Target, the HTH merR-type domain-containing protein from Mycobacteriales: MTIDVLPRSRRGVYGIAVTSELTGIGPQTLRLYERRGLLTPARTSGGTRRYSDDDLSRLARIAQLMDDGVNVAGIQRILALESENAELASRLEVRGDTPAQ

Starting nanobody (VHH), numbered sequentially along the chain as shown: QVQLQESGGGLVQAGGSLRLSCAASGSIYRVNIMGWYRQAPGKQRELLASIISPRNINYADSVKDRFTISRDNAKNTVYLQINSLKPEDTAVYYCNSLIEDRTGRPGDYWGQGTQVTVSS

Predicted complex (target, then binder):
């Protein structure tokens, strides 16, 4: 699989330091969020984390929800539901397919 | 399509102030992150400030006492107030934003830049 197959927003472009600067989320916290399944950044062949635009969008959403007073458990549920809604909406809009069961 | 447009640059005397603006327009669902960078001739582009929300604002150490970032979500506009300007602040200032379009897909967008020149 080549890079040309992935949507631009899923391509891992940002290192952990740049991601931390842009989001205000420290590197240890970024690793904790990964361990908790809140995001899954890509890795280079050498094992270095690379964050995509989708990852940064997700991190910005986490920061917004924390600012609204939502705890980590609530954030996990909201992100999962938002992801499911986005997938279903995308399938219905693009293909008109019956939603996946 | 999404576009960013900076304004507010110009020539200013050392010790003066400018307010830069950047407006996002087009098919926008959500503006995730807005930020400001600058690039002086022969130097790498550097992040100055970013804003996600009123409680998540980040500054580079070199500017945190002199620069203030803010955003007006109703106008999809980010501002950078730059005070106590020094000749070393001379650079092209770029707006950058992570924006979800109407399909919810995020993209990284840049303005064309606005020149700030600080004379001694």
């Amino acid at each position: 699989m080549t890079i040309d197959v992935l949507p631009r927003s899923r391509r891992g472009v940002y290192g952990i330091a740049v991601t931390s600067e842009l989001t205000g989320i420290g590197p240890q916290t970024l690793r904790l969020y990964e361990r908790r399944g809140l995001l899954t950044p890509a890795r280079t062949s050498g094992g270095t984390r690379r964050y995509s635009d989708d990852d940064l969008s997700r991190l910005a959403r986490i920061a917004q929800l924390m600012d609204d007073g939502v705890n980590v458990a609530g954030i996990q549920r909201i992100l999962a539901l938002e992801s499911e809604n986005a997938e279903l909406a995308s399938r219905l809009e693009v293909r008109g397919d019956t939603p996946a069961q | 399509q999404v576009q960013l447009q900076e304004s507010g640059g110009g020539l200013v005397q050392a010790g003066g102030s400018l307010r830069l603006s950047c407006a996002a327009s087009g098919s926008i669902y959500r503006v995730n992150i807005m930020g400001w960078y600058r690039q002086a001739p022969g130097k790498q582009r550097e992040l100055l400030a970013s804003i996600i929300s009123p409680r998540n604002i980040n500054y580079a150490d070199s500017v945190k006492d002199r620069f203030t970032i803010s955003r007006d979500n109703a106008k999809n506009t980010v501002y950078l107030q730059i005070n106590s300007l020094k000749p070393e602040d001379t650079a092209v200032y770029y707006c950058n934003s992570l924006i979800e379009d109407r399909t919810g897909r995020p993209g990284d967008y840049w303005g064309q830049g606005t020149q700030v020149t600080v004379s001694s």

The structures and binding outcomes described here were all computed, and however reasonable they look, none has been measured.

## Round 1: S53T

When S53T was introduced into the starting design, the first parent, predicted binding to the target improved. Position 53 lies in CDR2 of the binder, where S53 had hydrogen-bonded to the target's D67. T53 lost that bond and packed against Q64 and D67 instead. Nearby, the binder's N58 gained a hydrogen bond to the backbone of target E21, although I33, L47 and R55 each gave up some packing. The extra methyl group of threonine probably suited this helical surface better than the smaller serine. S53T was carried forward.

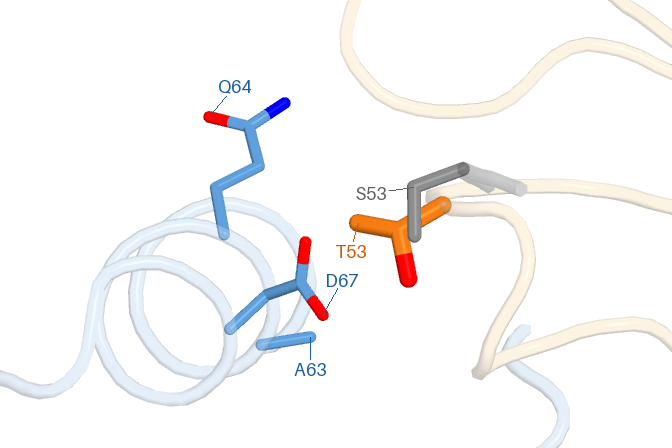
Close-up of S53T, with the old side chain in gray, the new one in orange and target residues A63, Q64 and D67 in blue. Here and below, any dashes link polar atoms that lie close in one sampled model; the description keeps to bonds found in a majority of the models.

## Round 2: Y29P

Predicted affinity after Y29P stood below that of the parent. Residue 29, in CDR1, had no steady contact with the target either as tyrosine or as proline, so the effect was presumably indirect. The neighboring N32 lost its hydrogen bond to target S57 and its packing on S57 and A60, while V31 and I33 picked up new packing on A60, R61 and L56. Proline restricts the backbone, which may have disturbed the loop. The parent kept Y29.

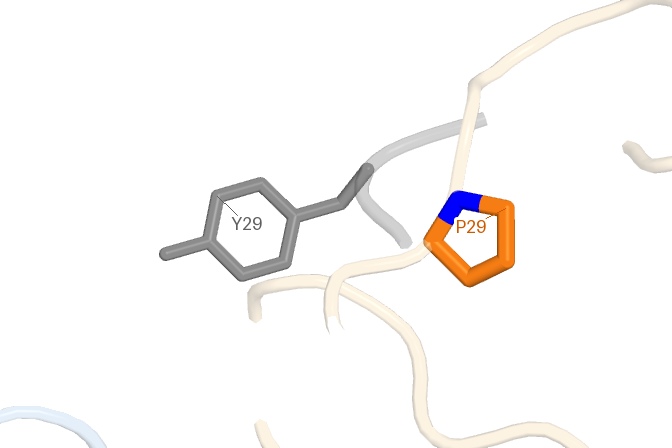
Close-up of Y29P, with the old binder laid onto the new pose and no target residue close enough to be drawn.

## Round 3: P106S

Once P106S was in the sequence, affinity was predicted to be higher. In CDR3, P106 had packed on the target's S9, D53, D54 and S57. S106 kept only the packing on D53, but its backbone hydrogen-bonded to D54 and the residue also formed a hydrogen bond to S57. The binder's E100 lost its own bond to S57, while I33, T103 and R105 gained packing. A small polar residue plausibly matched this polar, acidic patch better than proline, which has no polar side-chain group. S106 joined T53 in the parent.

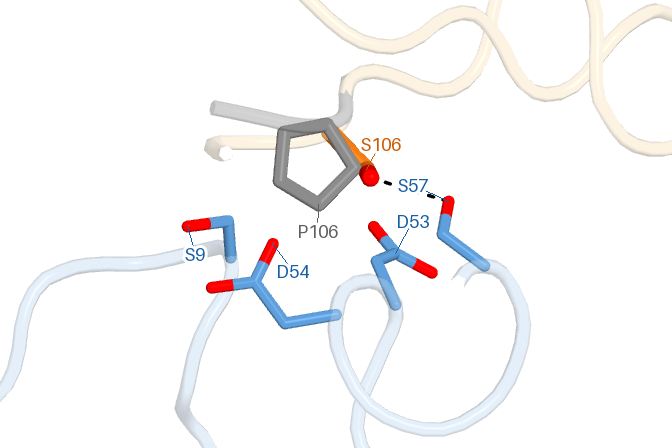
Close-up of P106S, with target residues S9, D53, D54 and S57.

## Round 4: T103V

When T103V was introduced into the parent, predicted binding to the target held steady. T103, in CDR3, packed on target S90, and V103 widened that contact to A89, S90 and E93. Against this, the binder's R105 lost its packing on P7. The added nonpolar contact may have been offset by that loss, though the contacts cannot settle the point. The parent retained T103.

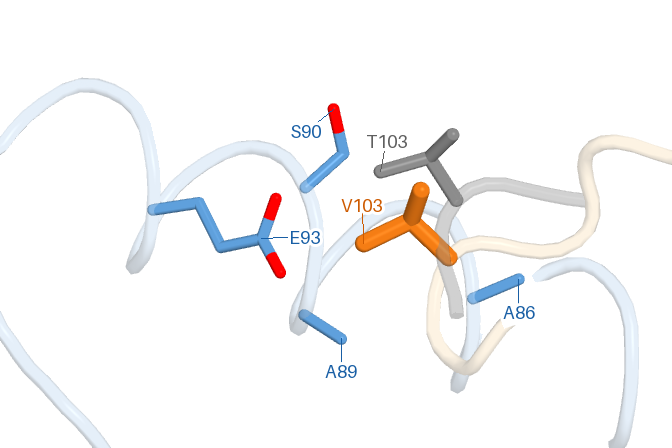
Close-up of T103V, with target residues A86, A89, S90 and E93.

## Round 5: T53K

Predicted affinity after T53K stood far below that of the parent. This mutation returned to the CDR2 position of the first round, where T53 packed on Q64 and D67. With K53 the model could not place the binder with confidence, so there were no new contacts to interpret. Lysine's positive charge might have been expected to suit D67, so charge alone does not account for the result; the longer side chain may have been too large for the site. T53 stayed.

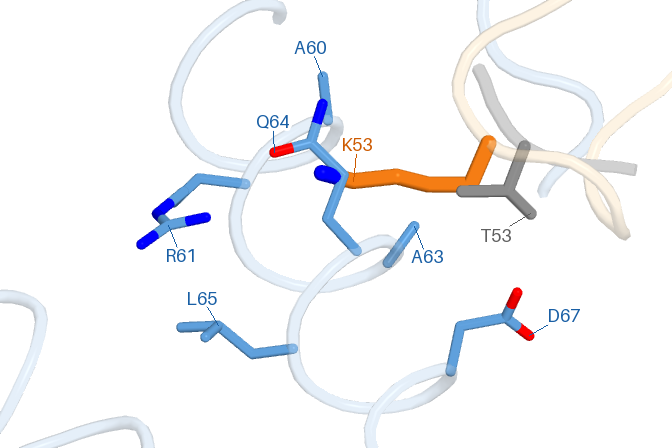
Close-up of T53K, with the variant laid onto the earlier design's pose and target residues A60, R61, A63, Q64, L65 and D67.

## Round 6: I52F

Once I52F was in the sequence, affinity was predicted to be much lower. I52, also in CDR2, packed on the target's T23, A60 and A63, a largely nonpolar spot lined by small side chains. No reliable binding pose emerged for F52. Phenylalanine is nonpolar too, which makes its greater bulk the likelier problem. The parent was unchanged.

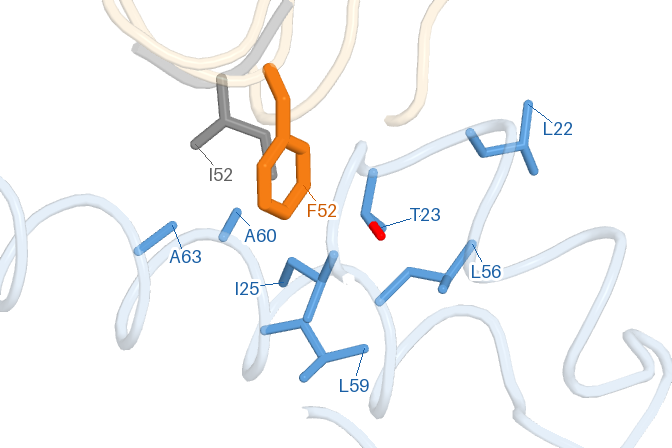
Close-up of I52F, with target residues L22, T23, I25, L56, L59, A60 and A63.

## Round 7: R30Y

When R30Y was introduced into the parent, predicted binding to the target declined sharply. R30, in CDR1, formed a salt bridge with target E82 and packed on R61, despite the like charge of that arginine. Y30 still packed on R61 and hydrogen-bonded to E82, but it could not replace the salt bridge, and I33 lost its packing on L56. The loss of a positive charge facing E82 probably mattered. R30 remained in the parent.

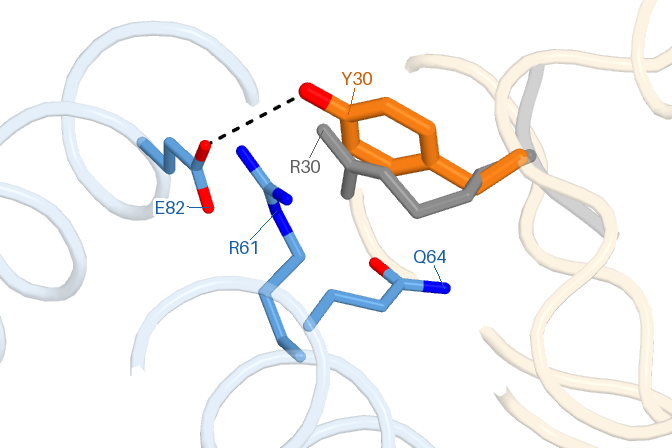
Close-up of R30Y, with target residues R61, Q64 and E82.

## Round 8: R102L

Predicted affinity after R102L stood below that of the parent. R102, in CDR3, made only marginal contact with the target's A86 and A89, and L102 made no steady contact at all. Elsewhere, the salt bridge from R30 to E82 and the packing of T103 on S90 disappeared, while E100 and S106 gained packing on S57 and D54. Such a slight direct contact does not explain the decline, and the cause stayed unclear. R102 was retained.

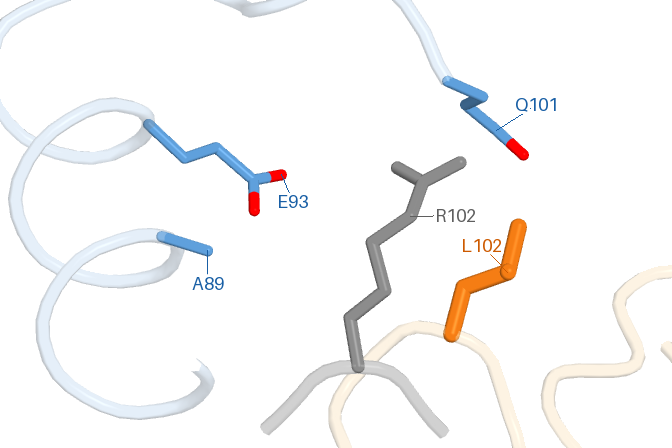
Close-up of R102L, with target residues A89, E93 and Q101.

## Round 9: I52Y

Once I52Y was in the sequence, affinity was predicted to be much lower. The parent's I52 still packed on T23, A60 and A63 of the target. As with I52F, the model gave no trustworthy pose for the tyrosine variant. Both replacements were large aromatic residues, one with a hydroxyl group and one without, which again pointed to size. The parent went forward with I52.

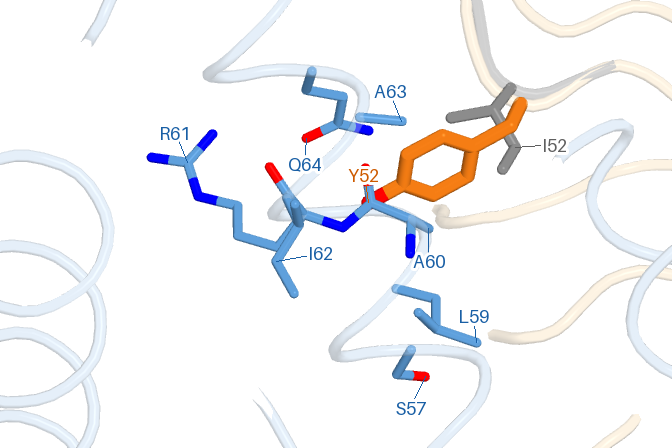
Close-up of I52Y, with the variant laid onto the earlier design's pose and target residues S57, L59, A60, R61, I62, A63 and Q64.

## Round 10: I33S

When I33S was introduced into the parent, predicted binding to the target declined sharply. I33, in CDR1, packed on L56, a nonpolar residue on a target helix. With S33 no dependable pose was found. Serine is small and polar, and would be expected to offer L56 much less nonpolar surface. I33 was kept.

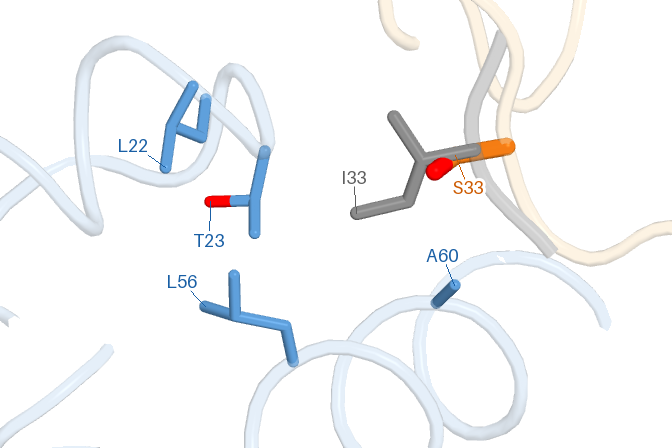
Close-up of I33S, with target residues L22, T23, L56 and A60.

## Round 11: D108N

Predicted affinity after D108N stood above that of the parent. Near the end of CDR3, D108 had only grazed the target's D53, whereas N108 formed a hydrogen bond to it. Two acidic side chains close together tend to repel, and asparagine is neutral while remaining polar, which probably explains the gain. N108 was carried forward alongside T53 and S106.

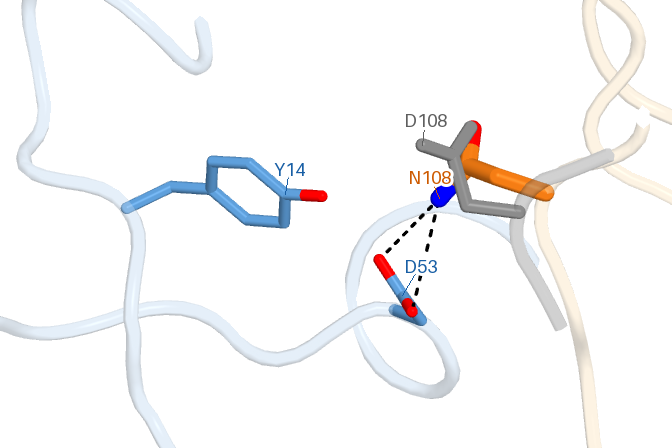
Close-up of D108N, with target residues Y14 and D53.

## Round 12: I33W

Once I33W was in the sequence, affinity was predicted to be much lower. In the new parent, I33 packed on both L56 and A60 of the target. W33 left them, packing on L22 and hydrogen-bonding to that residue's backbone. S50 and N58 lost contacts with E21, and T103 lost its packing on A89. Tryptophan was probably too bulky to keep the isoleucine's place. The parent did not change.

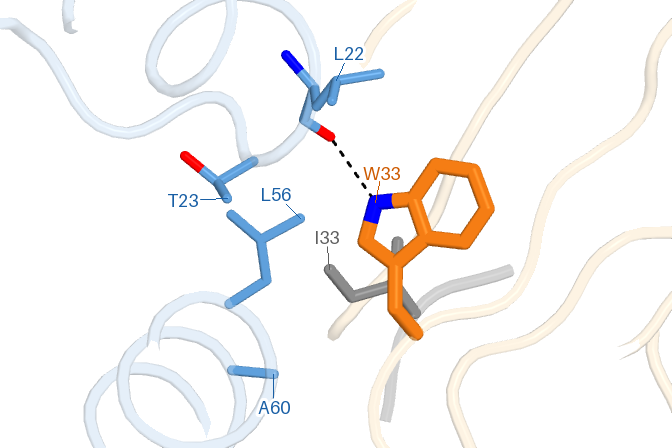
Close-up of I33W, with target residues L22, T23, L56 and A60.

## Round 13: L98I

When L98I was introduced into the parent, predicted binding to the target declined. L98, in CDR3, packed on the target's D53, L56 and S57, while I98 reached only L56. T103 also lost its packing on A89 and S90, and N108 its hydrogen bond to D53. The two side chains are equally nonpolar, so the difference in their branching is the likelier cause. L98 stayed in place.

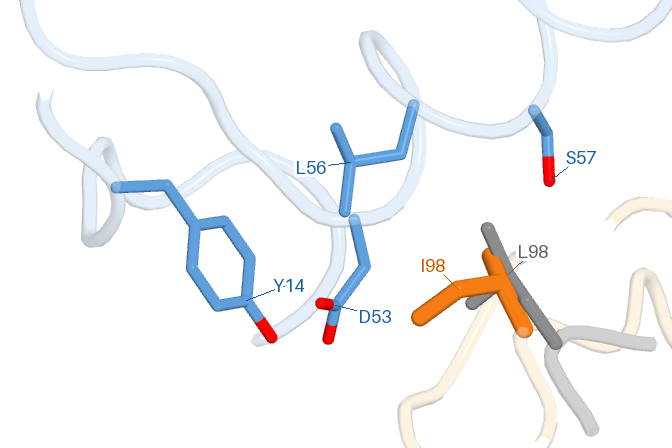
Close-up of L98I, with target residues Y14, D53, L56 and S57.

## Round 14: S106E

Predicted affinity after S106E stood far below that of the parent. S106 packed on D53, hydrogen-bonded to S57 and used its backbone to bond to D54. E106 kept a hydrogen bond to S57 and packed on it, but lost both aspartate contacts. L98 and T103 lost packing as well. A negative charge beside D53 and D54 was probably unfavorable. The parent kept S106.

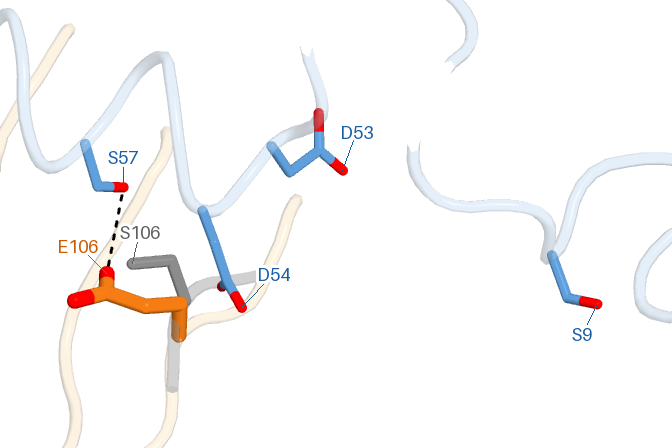
Close-up of S106E, with target residues S9, D53, D54 and S57.

## Round 15: R30D

Once R30D was in the sequence, affinity was predicted to be much lower. The salt bridge from R30 to E82 and the packing on R61 both vanished, leaving D30 with only a faint contact to the target's Q64. I33, N58 and T103 each lost some packing too. The mutation reversed the charge facing E82, a likely reason for the decline. R30 was retained.

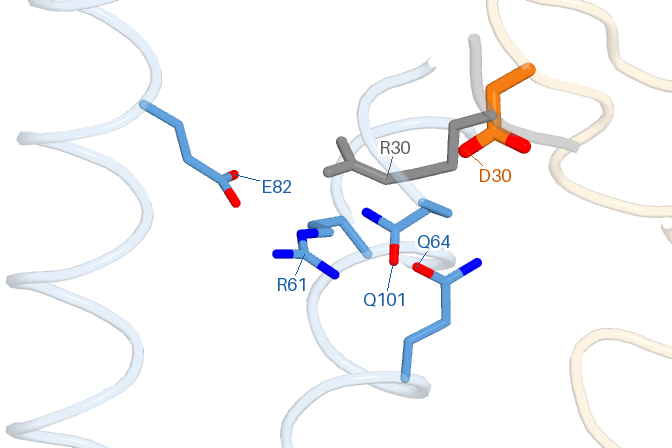
Close-up of R30D, with target residues R61, Q64, E82 and Q101.

## Round 16: N32Y

When N32Y was introduced into the parent, predicted binding to the target declined sharply. N32, in CDR1, hydrogen-bonded to S57 and packed on S57 and A60. Y32 packed on both and on R61 besides, but the hydrogen bond was gone. S106 gained contacts with D54, while I33 and T103 lost packing. The larger aromatic ring probably displaced neighboring contacts. N32 remained.

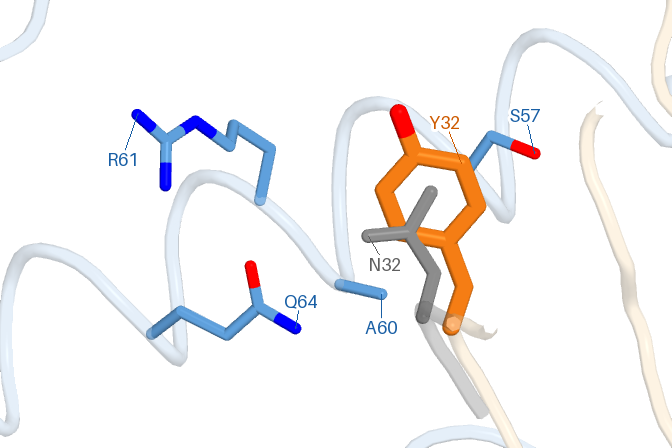
Close-up of N32Y, with target residues S57, A60, R61 and Q64.

## Round 17: S106G

Predicted affinity after S106G stood far below that of the parent. G106 kept the backbone hydrogen bond to D54 but lost the packing on D53 and the hydrogen bond to S57. T103 also lost its packing on A89, and N108 its bond to D53. Glycine has no side chain to fill the site or bond to S57, which probably accounts for much of the decline. S106 was kept.

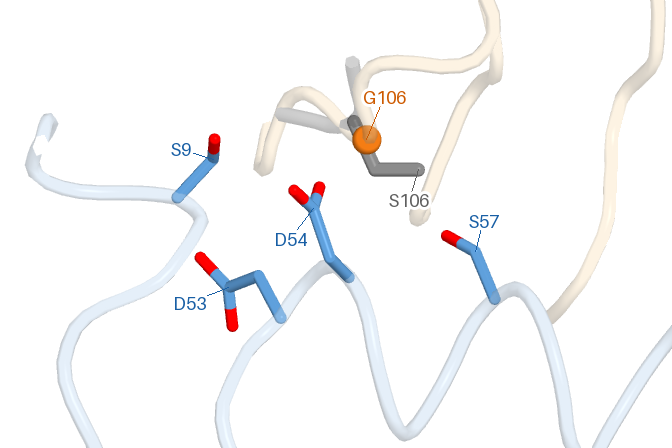
Close-up of S106G, with target residues S9, D53, D54 and S57.

## The final design and what the target favors

The best design overall was the parent left after the D108N round, carrying S53T, P106S and D108N. It was predicted to bind far better than the starting nanobody, with a confidently modelled interface.

Final nanobody: QVQLQESGGGLVQAGGSLRLSCAASGSIYRVNIMGWYRQAPGKQRELLASIITPRNINYADSVKDRFTISRDNAKNTVYLQINSLKPEDTAVYYCNSLIEDRTGRSGNYWGQGTQVTVSS

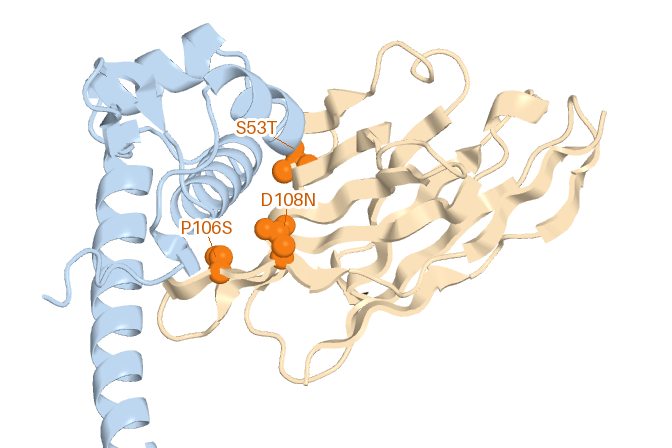
The whole final complex, with the target in pale blue, the binder in pale orange and the side chains that differ from the start shown as orange spheres.

The predictions favored a compact nonpolar core on the target's helices. Position 33 did best with isoleucine against L56 and A60, since both a small polar serine and a bulky tryptophan fared far worse. Position 52 favored isoleucine against T23, A60 and A63, and large aromatic residues were best avoided there. Leucine at 98 was preferred even to isoleucine.

Around this core, charge and size had to match the target. Position 30 favored a positive charge facing E82. Near D53 and D54, the predictions favored serine at 106, where proline, glutamate and glycine all ranked lower, and neutral asparagine over aspartate at 108. Asparagine at 32 was favored over tyrosine, and threonine at 53 over both serine and lysine.

Position 103 tolerated either threonine or valine. The declines at 29 and 102 suggest leaving those residues alone, although their direct contacts do not say why. S50, R55 and N58 also contact the target in the final model, but they were never varied, so their importance remains untested.